Researcher: The target is an HTH arsR-type domain-containing protein from Actinomycetota.

Target sequence: MLERSRAEPARRFAALADPARLEIVTLLRDQPRCVCELRDDLGMASNLLSYHLRILREAGFVHGERRGRRIEYRLEPDALERITSDVAELAGVEVS

Starting binder: SFKRIKRVIRILERVAEKIKRKLKKGKLPNDEPHEEQIRALAKFFDTFLEFAARRARRKGAGGRYFDFKRRVRRAKALLARIKRLLRARRERDD

Backbone model:
Amino acid sequence: MLERSRAEPARRFAALADPARLEIVTLLRDQPRCVCELRDDLGMASNLLSYHLRILREAGFVHGERRGRRIEYRLEPDALERITSDVAELAGVEVS
Amino acid sequence: SFKRIKRVIRILERVAEKIKRKLKKGKLPNDEPHEEQIRALAKFFDTFLEFAARRARRKGAGGRYFDFKRRVRRAKALLARIKRLLRARRERDD
Repeated sequence: MLERSRAEPARRFAALADPARLEIVTLLRDQPRCVCELRDDLGMASNLLSYHLRILREAGFVHGERRGRRIEYRLEPDALERITSDVAELAGVEVS
Repeated sequence: SFKRIKRVIRILERVAEKIKRKLKKGKLPNDEPHEEQIRALAKFFDTFLEFAARRARRKGAGGRYFDFKRRVRRAKALLARIKRLLRARRERDD
């Protein structure tokens, strides 16, 4: 693990370049939610929800935690800060 | 919240305008990683604007919906310009 890639910010941008994934992030910003709650709120098939959650998870936006028989998702603590830094670095702009 | 959405839109517009200006002046690095980042940001910005407009509609924000709708149109034109500048740059060189 000795590589750095300029593609990492692009992958984070791409993870948020989907309306379903933006809705998931918005729901999780309010509070952690189990998979069943996300599925019901979004009206989404389970396999499609799993696909979107995997993309968000791999990009570092969310993580799942087992809570008994359920998996609860929550936003990573610094996910939004990280994307803000990506934007600032790309444009050389203050983002405050 | 709605205030935070408005703030994000303003930031993205400011960033996109700066990227456009730098592209026109030839002052952005012309390599594949930078182009990939700009394209990904443009797609995210476009998606976020549509998301914000839909949210404003759902909340019954009449005047605010009109404002968001106009911003979406303007931002989409800006993003289209950036995509054209990137394509033209790529076709001229590297």

Modeller: Every structure and effect here is a computed prediction, unconfirmed by experiment.

Researcher: What does the replacement I38V, in the binder's second helix, do?

Modeller: Predicted binding is stronger, and this mutant becomes the parent. Both side chains rest against the target's Leu90, while the binder's Lys22 gains a hydrogen bond to that leucine's backbone. The smaller valine may let the partners settle closer.

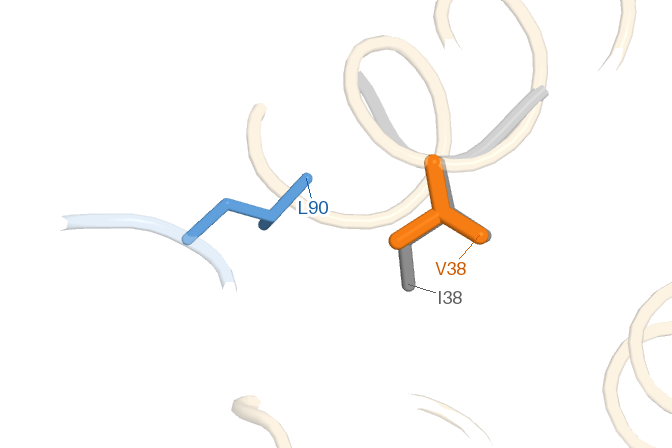
I38V beside the target's Leu90, with the old side chain gray, the new one orange and target residues blue. Here and below, any dashes link polar atoms that lie close in one sampled model; some don't hold up in repeat predictions, and the text doesn't count them.

Researcher: And E36K with A40S, on the same helix?

Modeller: The pair ranks far lower, so the parent stays. Position 36 still meets the target's Ala10, and position 40 its Ala10 and Phe13, but the binder's Lys22 loses its hydrogen bond to the target's Leu90. A hydroxyl may suit that nonpolar patch poorly, or the charge reversal may cost something, but the two cannot be separated.

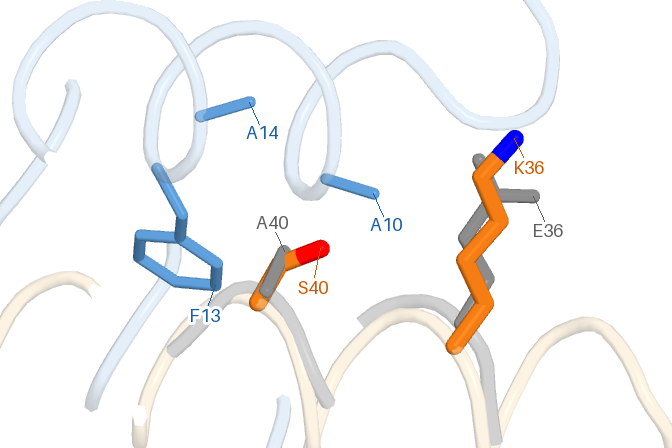
A40S and E36K near the target's Ala10, Phe13 and Ala14.

Researcher: What about I19V and K22R in the first helix, plus H34G in the second?

Modeller: Predicted binding is much weaker, and none is kept. Val19 adds the target's Leu90 to its Ala91 contact, and Arg22 bonds to the backbone of Ala91 instead of Leu90. Position 34 only grazes Leu90 either way. These contacts hardly explain the drop, though glycine could loosen the helix.

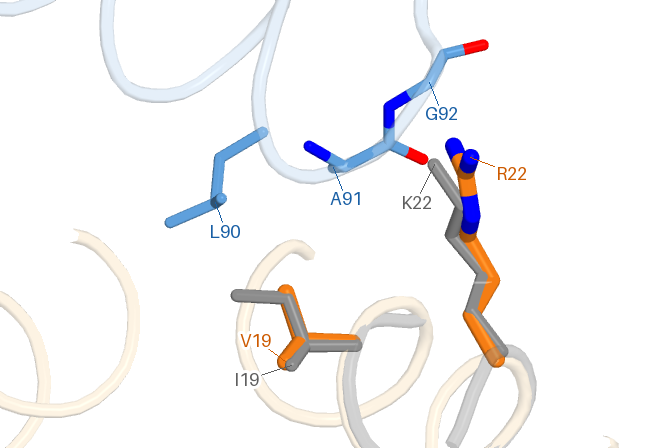
K22R and I19V beside the target's Leu90, Ala91 and Gly92.

Researcher: How does T47W, midway along the second helix, fare?

Modeller: It is predicted to destabilize the complex greatly and is dropped. Thr47 lies against the target's Ala17, Asp18 and Pro19, whereas the mutant cannot be placed reliably. Tryptophan is probably too bulky for that spot.

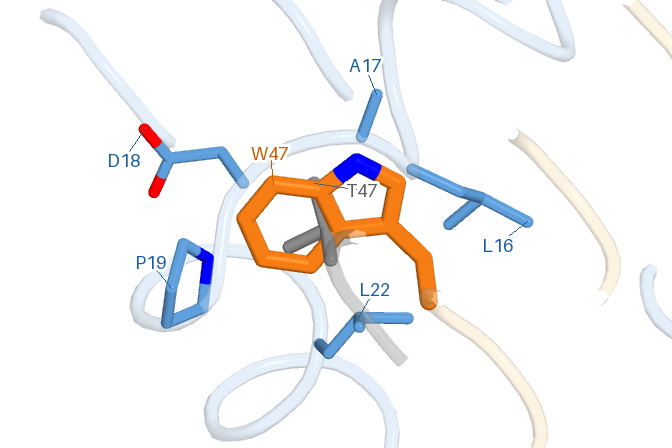
T47W with the target's Ala17, Asp18 and Pro19.

Researcher: What happens with K18R in the first helix?

Modeller: The ranking is essentially unchanged, so Lys18 stays. Either residue leans on the target's Val93, presumably through the nonpolar stretch of its long side chain.

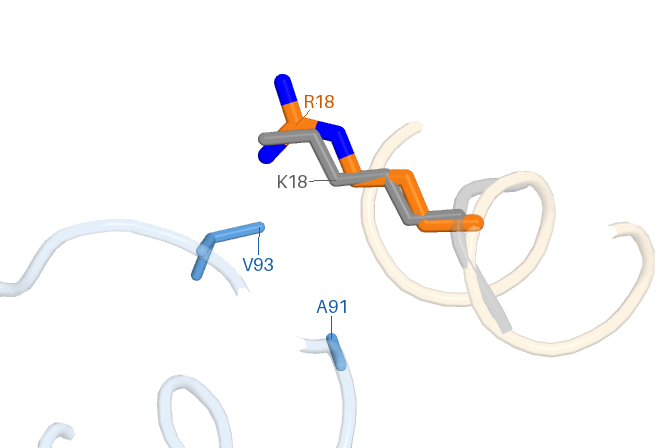
K18R near the target's Ala91 and Val93.

Researcher: And V15L, a turn earlier?

Modeller: Predicted binding is about the same, and the parent keeps valine. Leucine retains the contact with the target's Val87 and reaches Ala91 and Val93, while the binder's Leu41 also meets Val87. The added contact brings no evident benefit.

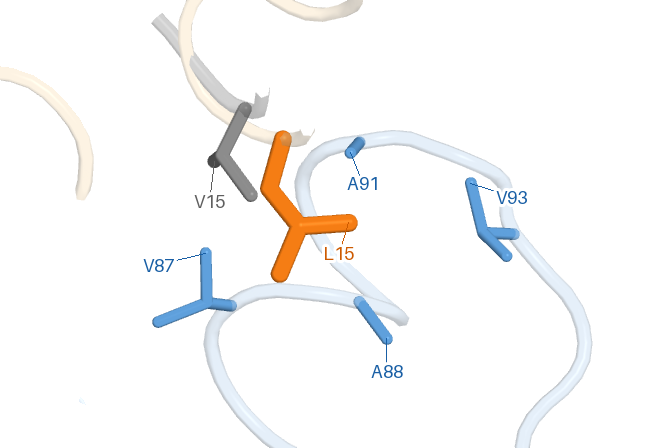
V15L among the target's Val87, Ala91 and Val93.

Researcher: Suppose K22F, V38I and F44A come together.

Modeller: That mutant is predicted to bind far more weakly and is discarded. Its position on the target is uncertain. In the parent, Phe44 on the second helix nestles against the target's Phe13 and Leu16, a surface alanine could scarcely cover. However, Phe22 also cannot form lysine's side-chain hydrogen bond, and V38I undoes an earlier gain, so all three may contribute.

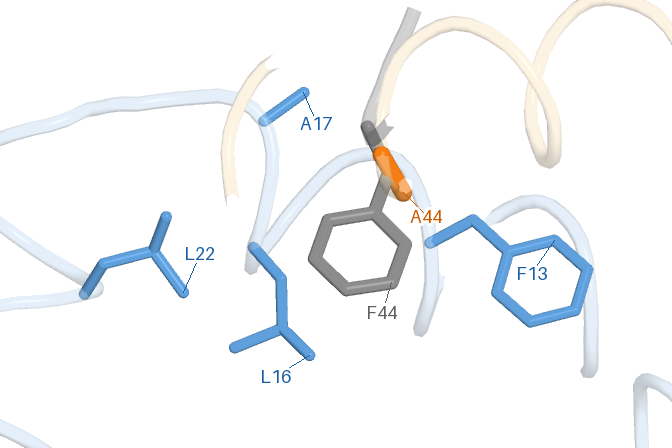
F44A facing the target's Phe13, Leu16, Ala17 and Leu22.

Researcher: What of K22R with L28I in the loop and R54Q in the second helix?

Modeller: They are predicted to stabilize the complex, and all three enter the parent. Arg22 keeps the hydrogen bond to the target's Leu90 backbone and adds contacts with Ala91 and Gly92. Position 28 still just brushes Leu90, and Gln54 gives up a marginal contact with the target's Pro19. Arginine plausibly suits the exposed carbonyls at this helix end, but its share is not isolated, and it ranks far lower in the company of I19V and H34G.

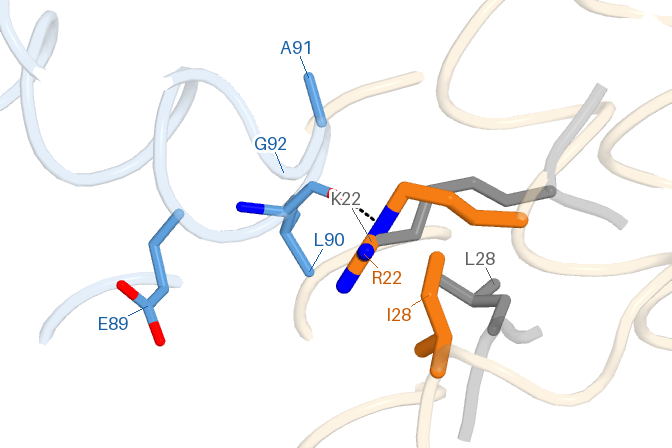
K22R and L28I by the target's Leu90, Ala91 and Gly92.

Researcher: What does T47A do?

Modeller: It ranks level with the parent, which keeps threonine. Alanine holds the target's Ala17 and Asp18 but loses Pro19 and Leu22, and the binder's Lys43 leaves Ala17. The binder's Glu50 and Phe51 now reach Pro19, perhaps compensating.

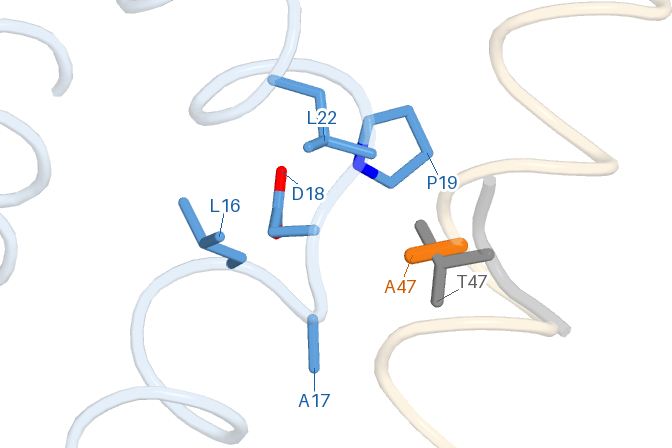
T47A with the target's Ala17, Asp18, Pro19 and Leu22.

Researcher: And K18R with F51Y, farther along the second helix?

Modeller: Predicted binding barely moves, so neither is kept. Arg18 stays on the target's Val93 and adds a hydrogen bond to the Ala91 backbone. Tyr51 preserves phenylalanine's contacts with the target's Leu22 and Glu23 and forms hydrogen bonds to Glu23 and Thr26. Such bonds may merely replace ones made with water.

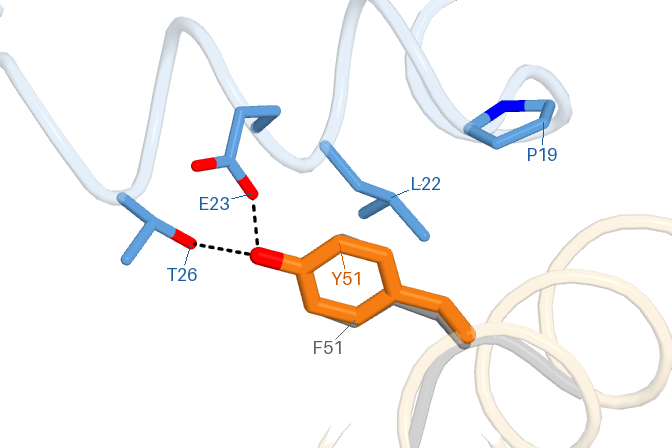
F51Y beside the target's Leu22, Glu23 and Thr26.

Researcher: What about R22K, K43I and F44L?

Modeller: Predicted binding is far weaker, and the parent stands. In it, Arg22 grips the target around Leu90, Lys43 lies on the target's Ala17, and Phe44 covers its Phe13, Leu16 and Ile83. The mutant has no dependable placement to compare. Leucine may fill that hydrophobic patch less well than a ring, though the other replacements could share the blame.

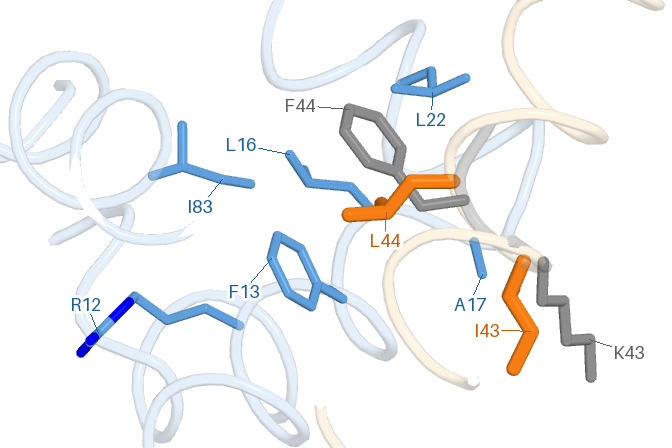
F44L and K43I, laid onto the parent's pose, near the target's Phe13, Leu16, Ala17 and Ile83.

Researcher: How about F51Y alone?

Modeller: It ranks about equally, and Phe51 remains. The ring again lies on the target's Leu22 and Glu23, now with a hydrogen bond to Glu23 alone. The hydroxyl appears tolerated but dispensable.

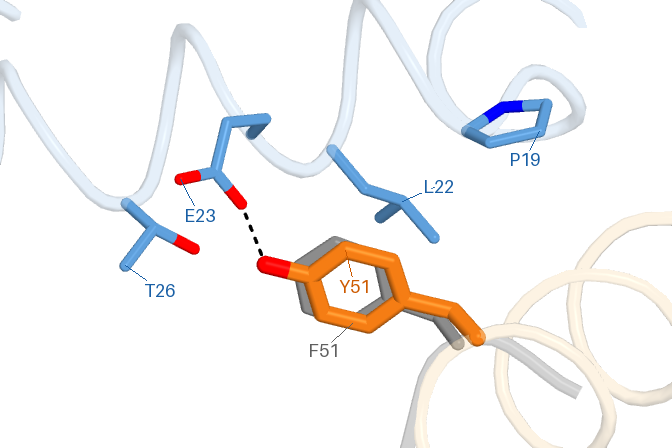
F51Y near the target's Pro19, Leu22, Glu23 and Thr26.

Researcher: What comes of pairing K18R with its neighbour I19V?

Modeller: The mutant is predicted to bind about as tightly as the parent and is not adopted. Arg18 touches the target's Ala91 as well as Val93, and Val19 keeps isoleucine's contacts with the target's Leu90 and Ala91. The shorter branched side chain seems sufficient there.

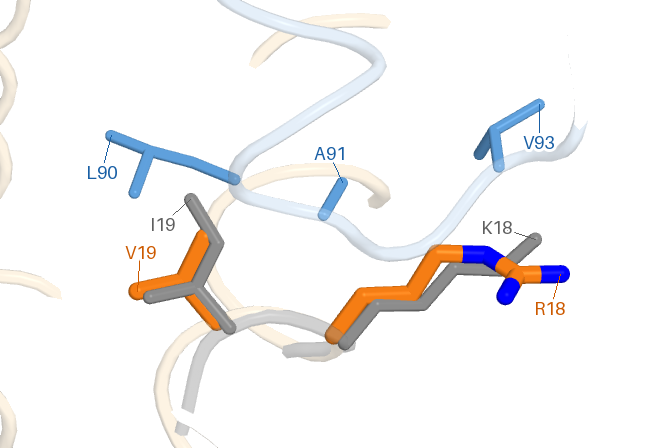
I19V and K18R by the target's Leu90, Ala91 and Val93.

Researcher: And E35D with A52L, both in the second helix?

Modeller: This mutant ranks higher and becomes the parent. Neither position touches the target consistently, before or after, so direct contacts do not explain the gain. Elsewhere, the binder's Phe45 now meets the target's Val87. Leucine might adjust how the binder's helices fit together, but either replacement could be responsible.

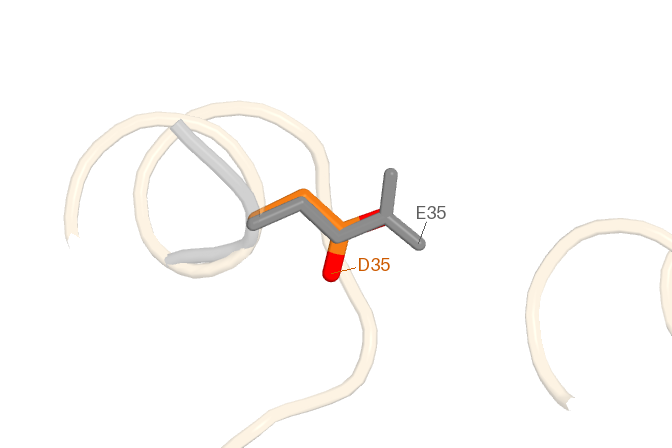
E35D, with no target residue close enough to be drawn.

Researcher: What do R4D and K18W, in the first helix, do together with F51N?

Modeller: They are predicted to destabilize the complex severely, and none is carried forward. Asp4 removes a positive charge near the target's Arg29 but makes no lasting contact of its own. Trp18 adds the target's Ala91 to the Val93 contact. Asn51 only skims the target's Leu22 and Glu23, where phenylalanine sits snugly. Losing that ring is a plausible cause, although it is not tested alone.

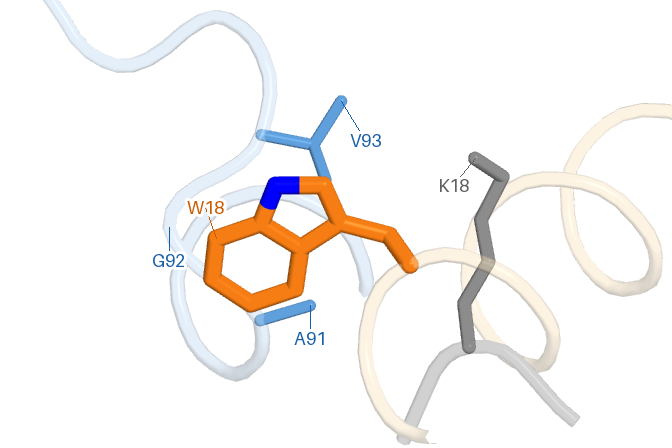
K18W beside the target's Ala91, Gly92 and Val93.

Researcher: How does K18R fare with Q37L, early in the second helix?

Modeller: There is no real change in predicted binding, so the parent stays. Arg18 remains on the target's Val93 and bonds to the backbone of Ala91 and Gly92. Gln37 meets only the target's Pro9, whereas leucine also reaches Ala10, Phe13 and Leu90, and the binder's Ile28 settles on Leu90 too. Leucine matches this nonpolar surface chemically, yet the pair gains nothing from it.

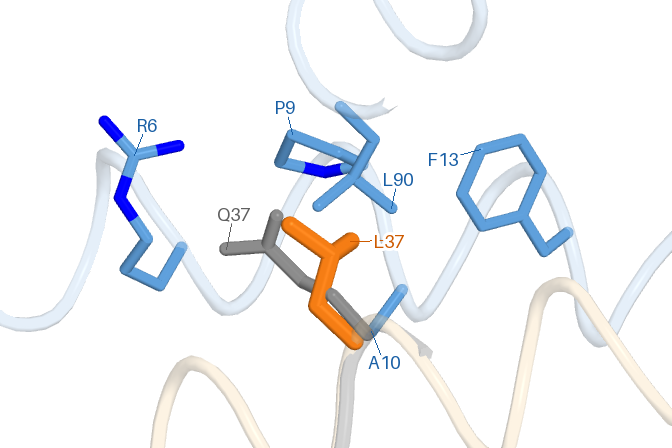
Q37L among the target's Pro9, Ala10, Phe13 and Leu90.

Researcher: What does V15L do on the current parent?

Modeller: Again it ranks about the same, and Val15 is retained. Both side chains touch the target's Val87, and the binder's Lys18 picks up the target's Ala91. The site seems to accept either aliphatic residue.

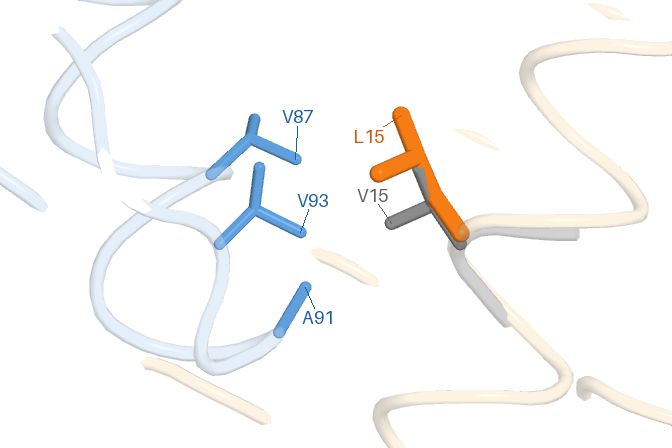
V15L near the target's Val87, Ala91 and Val93.

Researcher: And K18R with H34G?

Modeller: That mutant is predicted to bind much more weakly and is set aside. Position 34 has no stable contact with the target either way, but the first helix sits differently. Arg18 trades the target's Val93 for a hydrogen bond to the Leu90 backbone. The binder's Val15 loses the target's Val87 and its Ile19 loses Leu90 and Ala91, while its Ile11 moves onto Val87 and its Arg14 onto Ala91 and Val93. Since K18R is neutral alone on an earlier parent, glycine is the likelier cause, perhaps by making the start of the second helix too flexible.

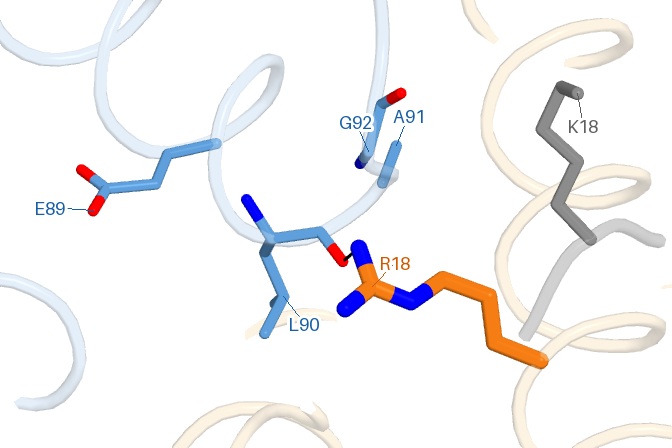
K18R, with the parent laid onto the mutant's pose, by the target's Glu89, Leu90, Ala91 and Gly92.

Researcher: What about P33A, at the start of the second helix, with Q37L?

Modeller: Predicted binding holds steady, and neither is kept. Position 33 stays off the interface. Leu37 again extends from the target's Pro9 to Ala10, Phe13 and Leu90, and the binder's Ile28 again meets Leu90. As before, the wider contact does not lift the ranking.

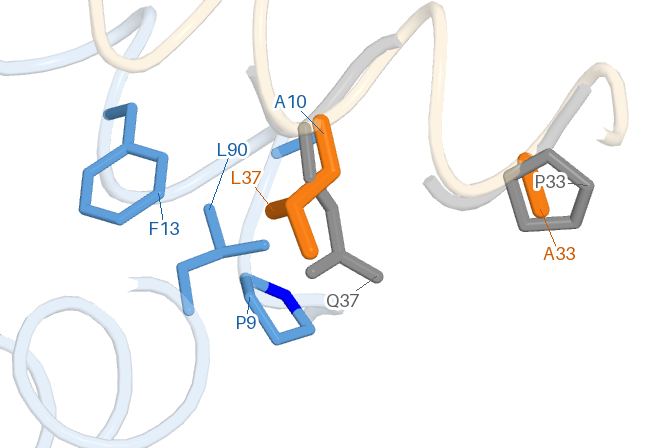
Q37L and P33A with the target's Pro9, Ala10, Phe13 and Leu90.

Researcher: Which design is best overall?

Modeller: The one carrying K22R, L28I, E35D, I38V, A52L and R54Q. It ranks far higher than the starting binder, and its interface is predicted with confidence.

Final binder: SFKRIKRVIRILERVAEKIKRRLKKGKIPNDEPHDEQVRALAKFFDTFLEFLAQRARRKGAGGRYFDFKRRVRRAKALLARIKRLLRARRERDD

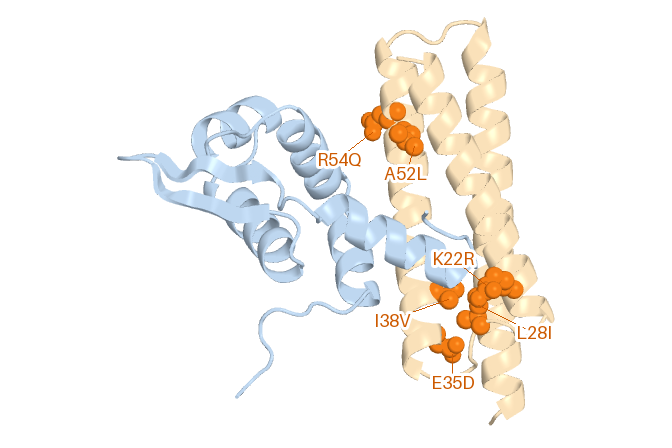
The whole final complex, with the target pale blue, the binder pale orange and side chains that differ from the start as orange spheres.

Researcher: So what does this target want from a binder?

Modeller: The predictions favor a largely hydrophobic face built from two helices. On the binder's second helix, Ala40, Leu41 and Phe44 surround the target's Phe13, Phe45 meets its Val87, and Phe48 and Phe51 cover its Leu22, with Arg55 forming a salt bridge to its Glu23. Valine is preferred to isoleucine at position 38, position 47 suits a small residue such as threonine or alanine, and position 51 accepts phenylalanine or tyrosine. On the first helix, aliphatic residues at 15 and 19 lie against the target's Val87, Leu90 and Ala91, position 18 takes lysine or arginine, and a long hydrogen-bond donor at 22 reaches the target's Leu90 backbone.

The predictions disfavor tryptophan at 47. They also argue against glycine at 34, losing the rings at 44 or 51, and E36K with A40S, though that evidence comes from combined replacements. Extra contacts or hydrogen bonds at 15, 18, 37 and 51 are tolerated but bring no predicted gain.